Side chains at a binder's interface with a KaiB domain

A phenylalanine, set between an isoleucine and a valine in a surface loop, is the landmark of this site. The target is a KaiB domain-containing protein from Hyphomicrobiales, and the binder is a helical miniprotein of 89 residues. All structures and outcomes here are computed, so they are plausible but untested by experiment.

Target sequence: MSPSLDMNATGARCRLELYVAGDTLNSRRAAQNLKRLMEDLIEPVTVTTVDVLKEPKLAFEQGIFVTPSLIARDGERMSLVIGDLSDQELVVRSLEPLGLIANRRP

Starting binder: MKRKIKALKRALRILEGYSDEEVERAEKQYDEYDEEYENLSEEEKKEIEREEALNLEAVVEAFKSMSLKTKVLKLRILKNIIKEAEARL

Here is the predicted structure of the unmutated complex.
Amino acid sequence: MSPSLDMNATGARCRLELYVAGDTLNSRRAAQNLKRLMEDLIEPVTVTTVDVLKEPKLAFEQGIFVTPSLIARDGERMSLVIGDLSDQELVVRSLEPLGLIANRRP
Amino acid sequence: MKRKIKALKRALRILEGYSDEEVERAEKQYDEYDEEYENLSEEEKKEIEREEALNLEAVVEAFKSMSLKTKVLKLRILKNIIKEAEARL
Repeated sequence: MSPSLDMNATGARCRLELYVAGDTLNSRRAAQNLKRLMEDLIEPVTVTTVDVLKEPKLAFEQGIFVTPSLIARDGERMSLVIGDLSDQELVVRSLEPLGLIANRRP
Repeated sequence: MKRKIKALKRALRILEGYSDEEVERAEKQYDEYDEEYENLSEEEKKEIEREEALNLEAVVEAFKSMSLKTKVLKLRILKNIIKEAEARL
């Protein structure tokens, strides 16, 4: 059994949840940036996309007030990244404490 | 990010019970000018405004269904999110 506290279908410890409001330019941009982000991760993750128009209560309960937004979860720990993930420094700062992105390597 | 802070502030004002007219007046008086947004094409601005309106509608509907205790908690969370976002500017 994995030592992770929160296992999903892929056996990944962490979950990335992308919140969008329908199919907009910003939603597509966020999805593209998420795909690029996935290449930099040092842990396996599962990815779920939530359309706040279809699941407004779920999004609101998770603290989503604007879209696009990304929540990264590791059991009890979570990190919220507001925006389309184009701000690389913000993404690294938000995900590094969860062990999802390594320190810069020479 | 300035545009997202504006959207968060708009949500807060609406959830606190201000009318649309009051929110627009507050935005003109207190919100910072967003040169990046203002320099976008009209098509891009319309897409952003549409997404913001749709998301705001969803937020308002979810908020209406919450208990008073939950509403107070969510307003506090929203205020903290705004404060943190502003500190990063």

Each mutant carries one or more swaps in the binder and is compared with the parent, the best design up to that point.

Q: What do Leu8Tyr, Leu15Met and Ala62Glu do together? Leu8, in the binder's first helix, rests against target Phe65 and Val66. Leu15 has no steady partner, and Ala62, in the fourth helix, meets target Lys57 and Phe60.

A: Predicted affinity falls sharply, and the mutant cannot be placed reliably on the target. Larger side chains at 8 or 62 may crowd the interface, but the three effects cannot be separated.

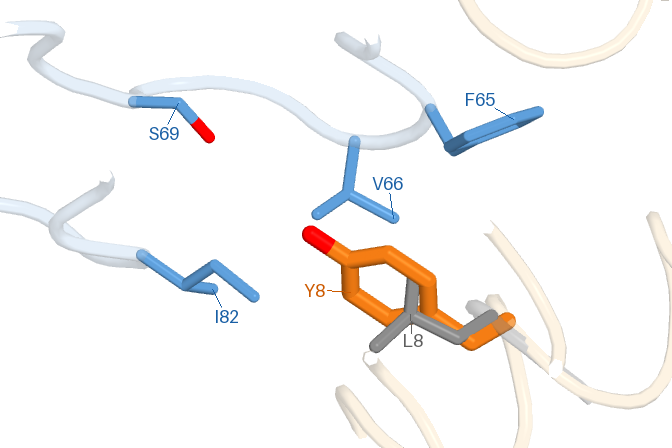
Leu8Tyr laid onto the parent's pose near target Phe65, Val66 and Ile82, with the old side chain gray, the new one orange and target residues blue. Only one of the repeated predictions is pictured each time, with dashes for its possible hydrogen bonds; the text follows the consensus of the predictions, so the two can differ.

Q: How does Glu51Phe fare? Glu51, in the fourth helix, lies against target Thr24 and hydrogen-bonds to Asn26 and Thr67.

A: The modelled interface deteriorates badly, leaving no dependable binding position. A phenyl ring cannot replace those hydrogen bonds and is probably ill suited to this polar cluster.

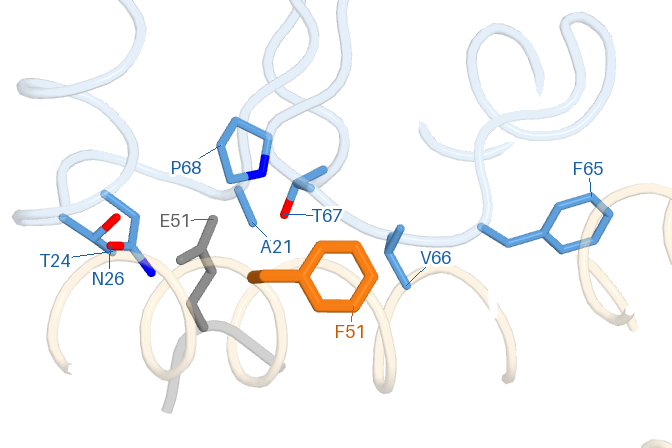
Glu51Phe laid onto the parent's pose beside target Thr24, Asn26 and Thr67.

Q: What follows from Ala7Met, Arg50Ile and Val59Ala? Ala7 grazes target Val66, Arg50 grazes Thr24, and Val59 sits against both Phe60 and Phe65.

A: Predicted affinity falls. Met7 still only brushes target Val66, Ile50 has no steady contact, and Ala59 keeps Phe60 but loses Phe65. Binder Asn55 also shifts its hydrogen bond from the Phe65 backbone to Thr67. Thinner cover over the aromatic rings could be responsible, though no swap is tested alone.

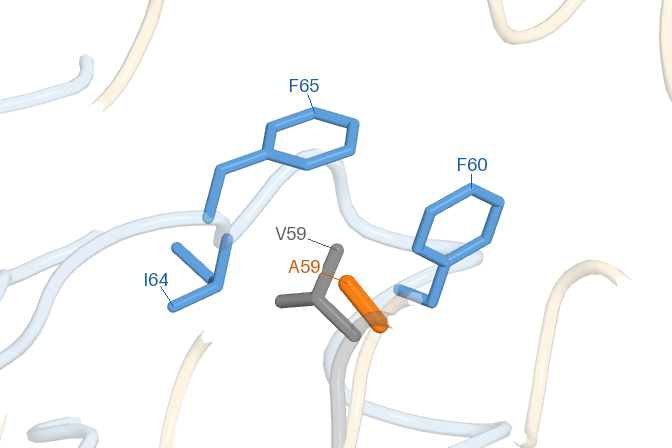
Val59Ala with target Phe60, Ile64 and Phe65.

Q: What about Met66Ser? Met66, in the loop before the binder's fifth helix, leans on target Phe60.

A: The modelled interface improves, and this mutant becomes the parent. Ser66 hardly reaches the ring, while binder Lys74 gains contact with target Phe65. A small side chain may let the neighboring helix settle more comfortably.

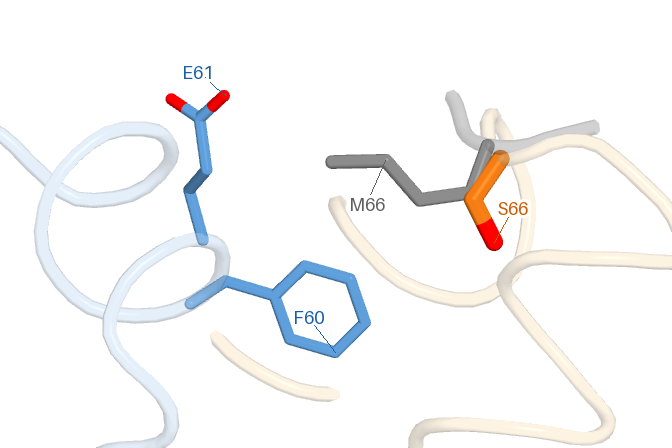
Met66Ser with target Phe60 and Glu61.

Q: How does the design respond to Glu47Leu? In the fourth helix, Glu47 touches target Thr24 and Leu25, hydrogen-bonds to the Leu25 backbone and forms a salt bridge with Arg28.

A: There is a fall in predicted affinity. Leu47 finds no steady partner, so the swap appears to give up polar interactions without earning hydrophobic contact in return.

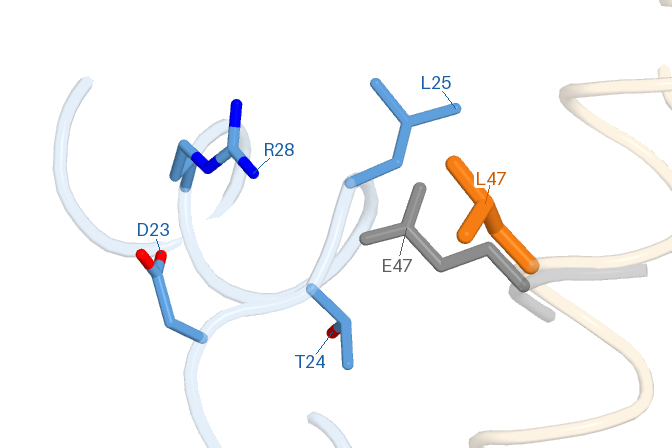
Glu47Leu with target Thr24, Leu25 and Arg28.

Q: What happens with Leu8Val, where the leucine lies against target Phe65 and Val66?

A: Predicted affinity falls steeply, and the binder's placement becomes uncertain. Valine is also hydrophobic, but it is shorter and branches nearer the backbone. Leucine's reach and shape seem to matter here.

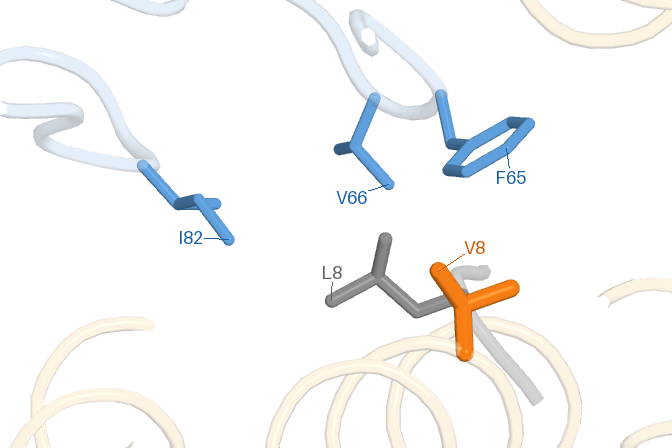
Leu8Val with target Phe65, Val66 and Ile82.

Q: What is the effect of Glu51Asp? The glutamate touches target Thr24 and hydrogen-bonds to Asn26 and Thr67.

A: The modelled interface deteriorates greatly. Asp51 holds on to target Asn26 but loses Thr24 and Thr67. The charge is the same, so the likely problem is that a chain one carbon shorter cannot span the polar cluster.

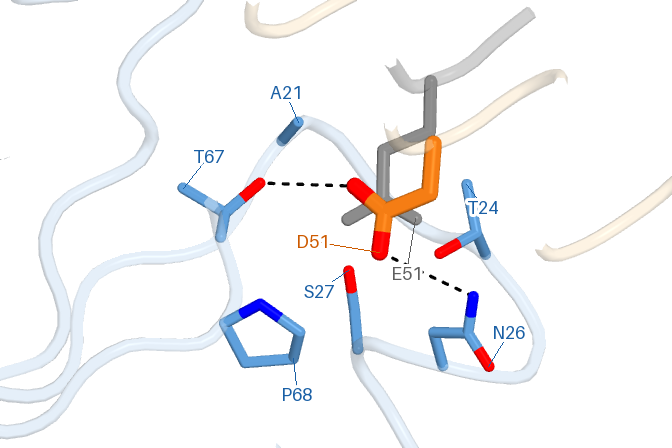
Glu51Asp with target Thr24, Asn26 and Thr67.

Q: And Glu51Val, replacing the same link to target Thr24, Asn26 and Thr67?

A: A large fall in predicted affinity follows. Val51 touches target Ala21 instead, and its side chain offers no hydrogen bonds. Binder Leu8 also loses Phe65, and Glu47 its bond to the Leu25 backbone, suggesting that position 51 helps seat the whole binder.

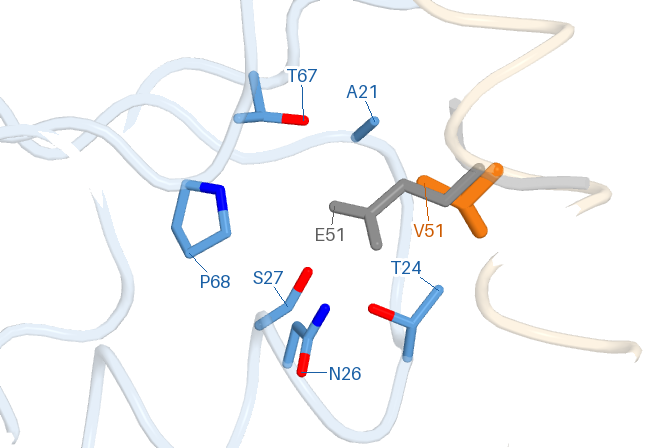
Glu51Val with target Ala21, Thr24, Asn26 and Thr67.

Q: What does Leu78Phe do? Leu78, in the fifth helix, presses against target Phe65.

A: The modelled interface deteriorates severely. Phe78 still meets the same ring, and the only loss is between binder Glu47 and target Thr24. These contacts do not explain so large an effect, though the rigid ring may fit awkwardly.

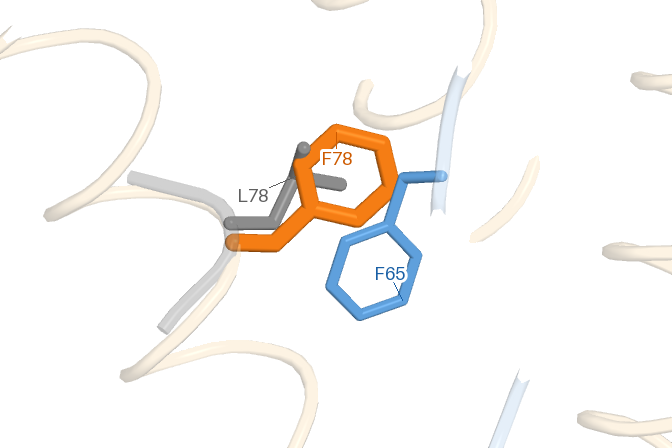
Leu78Phe with target Phe65.

Q: How does Leu8Gly turn out, given the leucine's contact with target Phe65 and Val66?

A: Predicted affinity falls a long way, and no trustworthy complex emerges. Glycine removes the hydrophobic side chain and may loosen the helix too. Together with the valine mutant, this suggests that the spot needs a leucine-sized filling.

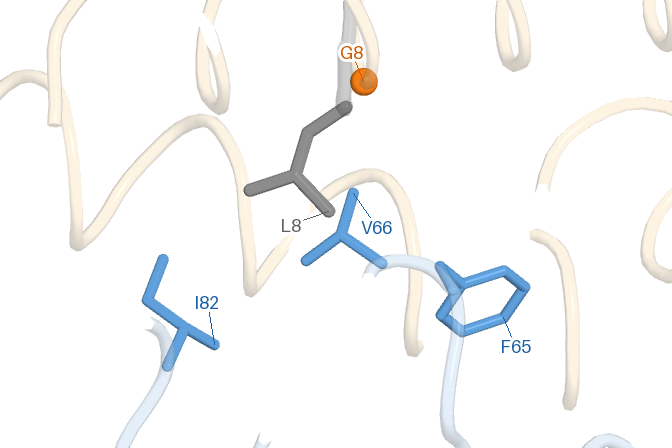
Leu8Gly laid onto the parent's pose near target Phe65, Val66 and Ile82.

Q: What comes of Ser66Glu? The loop serine only skims target Phe60.

A: The modelled interface deteriorates. Glu66 makes fuller contact with the ring, but binder Lys74 no longer rests on target Glu61, and Glu47 loses Thr24. Serine outdoes both methionine and glutamate, so a long side chain here may get in the way.

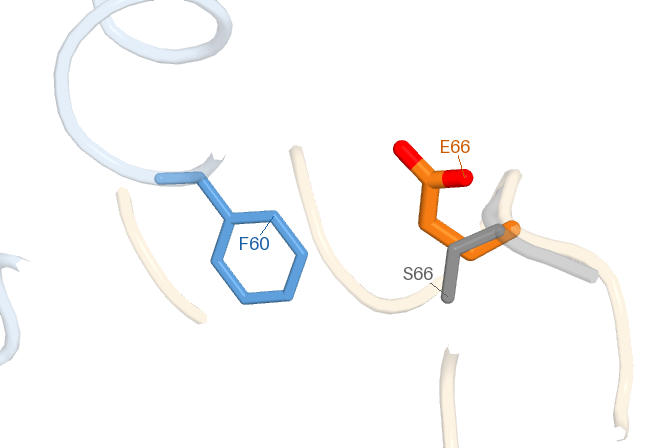
Ser66Glu with target Phe60.

Q: What about Lys74Phe? From the fifth helix, Lys74 lies along target Phe60, Glu61 and Phe65 and hydrogen-bonds to the backbone of Phe60 and Glu61.

A: Predicted affinity falls heavily, with no reliable docking position. Lysine offers a greasy stem to the rings and a charged tip to backbone oxygens. Phenylalanine can imitate only the first role, which probably accounts for the loss.

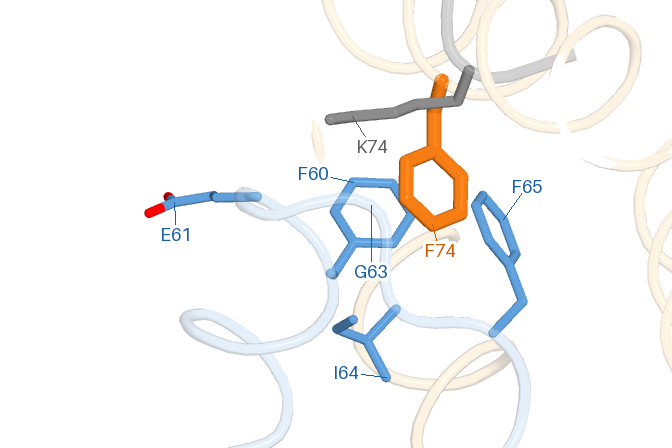
Lys74Phe with target Phe60, Glu61 and Phe65.

Q: What results from Ala62Gly? In this parent, the alanine sits against target Phe60.

A: Predicted affinity rises, and the swap is carried forward. Gly62 lightly touches target Pro56, Lys57 and Phe60. Binder Ala58 now reaches Val52, binder Glu61 reaches Pro56, and Ser66 settles on Phe60. Removing the methyl group may let the helix approach more closely, outweighing the hydrogen bonds lost from binder Glu51 to Thr67 and from Lys74 to the Phe60 backbone.

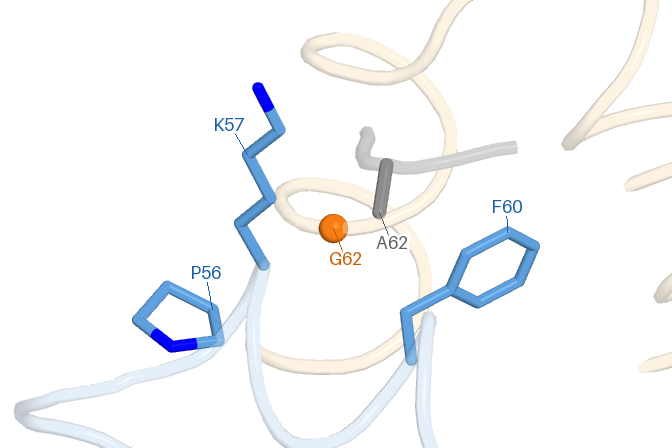
Ala62Gly with target Pro56, Lys57 and Phe60.

Q: How does Glu61Arg compare? The binder's Glu61, in the fourth helix, rests on target Pro56.

A: Predicted affinity is essentially unchanged, and the parent stays. Arg61 keeps the proline contact and adds a hydrogen bond to the backbone of target Leu53. Either long side chain can apparently cover the proline, whatever its charge.

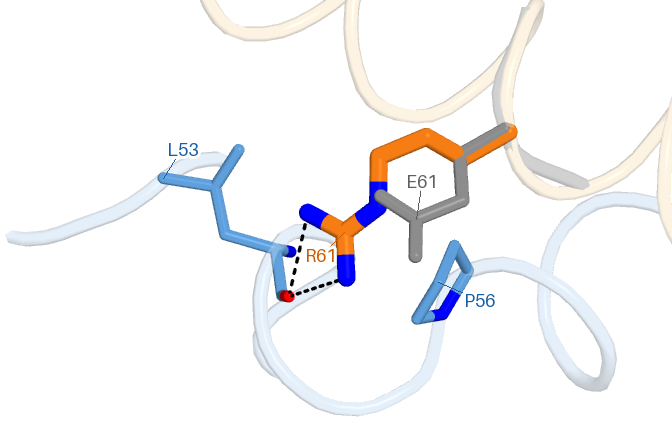
Glu61Arg with target Leu53 and Pro56.

Q: What happens with Ala58Asp? Ala58, also in the fourth helix, nestles against target Val52.

A: The modelled interface deteriorates drastically, and the binder's position is left in doubt. Aspartate probably forces a charge into a snug hydrophobic spot, where shedding its water is costly.

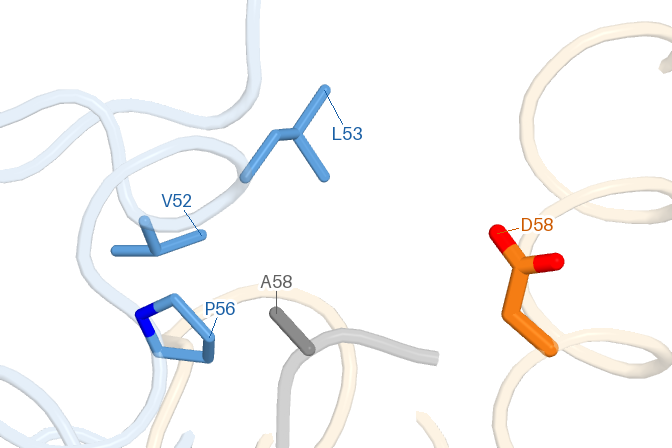
Ala58Asp laid onto the parent's pose near target Val52, Leu53 and Pro56.

Q: What does Glu47Gln do? Here Glu47 touches target Leu25 and hydrogen-bonds to its backbone.

A: Predicted affinity holds about level, and the swap is not kept. Gln47 only brushes the leucine, so the hydrogen bond seems dispensable in this parent. Since Glu47Leu did cost something in an earlier parent, polarity may matter more than charge.

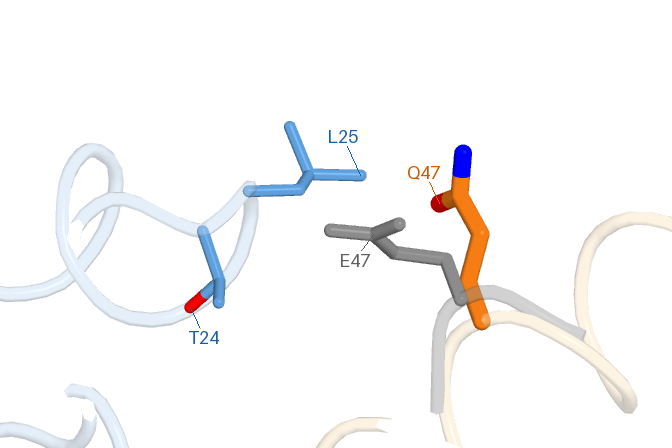
Glu47Gln with target Thr24 and Leu25.

Q: How does Glu51Gly fare? The glutamate now touches and hydrogen-bonds to target Thr24 and Asn26.

A: Once again predicted affinity falls sharply, with no convincing placement of the binder. Glycine offers the polar cluster nothing. Like the phenylalanine, aspartate and valine mutants, it points to a need for both length and a hydrogen-bonding tip.

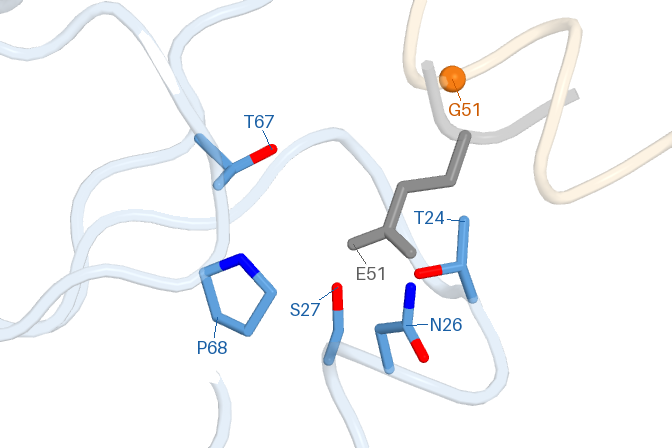
Glu51Gly with target Thr24, Asn26 and Thr67.

Q: What do Lys4Asn, Asn55Thr and Leu75Ile do together? Lys4, in the first helix, touches target Ile82 and hydrogen-bonds to the Thr67 backbone. Asn55, in the fourth, touches Val66 and bonds to the Phe65 backbone. Leu75 has no steady target contact.

A: The modelled interface improves, and all three swaps are kept. Asn4 retains only target Ile82, Thr55 lies against Val66 and Thr67 and hydrogen-bonds to the latter, and Ile75 stays clear of the target. Binder Leu8 trades Phe65 for Ile82, Glu51 trades its bond to Asn26 for one to Thr67, and Glu44 gains a salt bridge with Arg29. Threonine's methyl and hydroxyl may suit this mixed surface, but no single swap can be credited.

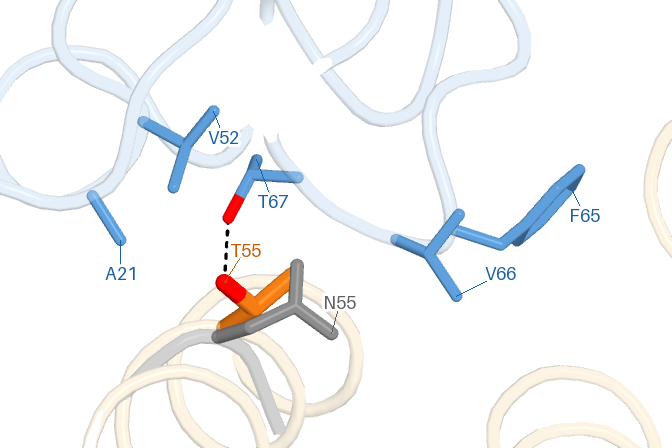
Asn55Thr with target Phe65, Val66 and Thr67.

Q: What follows from Ala7Glu, Glu44Tyr and Leu54Pro? Ala7 grazes target Val66, while in the fourth helix Glu44 pairs with Arg29 and Leu54 lies against Leu53.

A: Predicted affinity falls greatly, and the complex is no longer modelled with confidence. Proline may disrupt the helix, tyrosine cannot keep the salt bridge, and glutamate brings charge near a hydrophobic residue. Any of these could contribute.

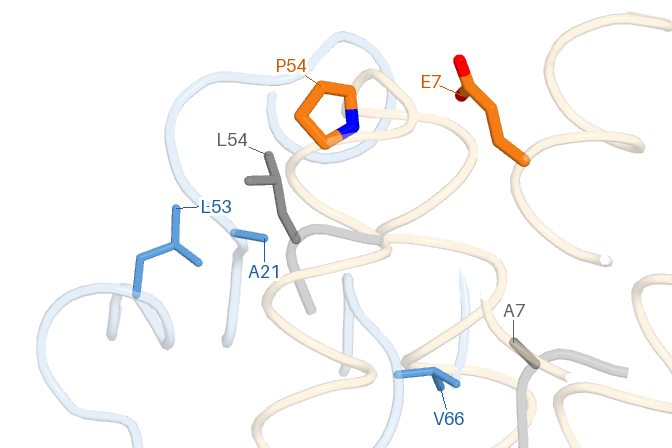
Leu54Pro and Ala7Glu laid onto the parent's pose near target Ala21, Leu53 and Val66.

The best design overall carries Lys4Asn, Asn55Thr, Ala62Gly, Met66Ser and Leu75Ile. Its predicted affinity is far above that of the starting binder, and its interface is modelled with confidence.

Final binder: MKRNIKALKRALRILEGYSDEEVERAEKQYDEYDEEYENLSEEEKKEIEREEALTLEAVVEGFKSSSLKTKVLKIRILKNIIKEAEARL

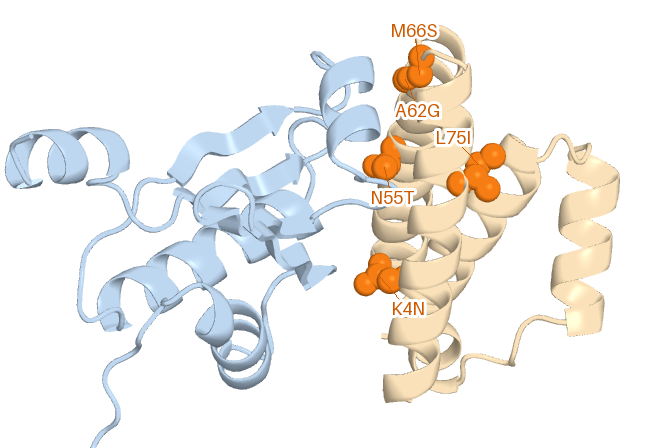
The whole final complex, with the target pale blue, the binder pale orange and side chains that differ from the start as orange spheres.

For this target, the predictions favor closely fitted hydrophobic cover and a well-placed polar anchor. Binder Leu8 covers target Val66 and Ile82, while Val59, Leu78 and Ile81 gather around Phe65. Lys74 supplies both a stem against target Phe60 and a hydrogen bond to the Glu61 backbone. The anchor is binder Glu51, long enough to bond with target Thr24, Ser27 and Thr67, with Thr55 alongside.

Small residues are favored nearby: alanine at binder position 58 against target Val52, and glycine at 62 and serine at 66 near Phe60. Binder position 61 accepts either charge, and 47 tolerates glutamine. The predictions argue against shrinking Leu8, shortening Glu51 or making it nonpolar, putting phenylalanine at 74 or 78, and placing aspartate at 58, leucine at 47 or a long side chain at 66.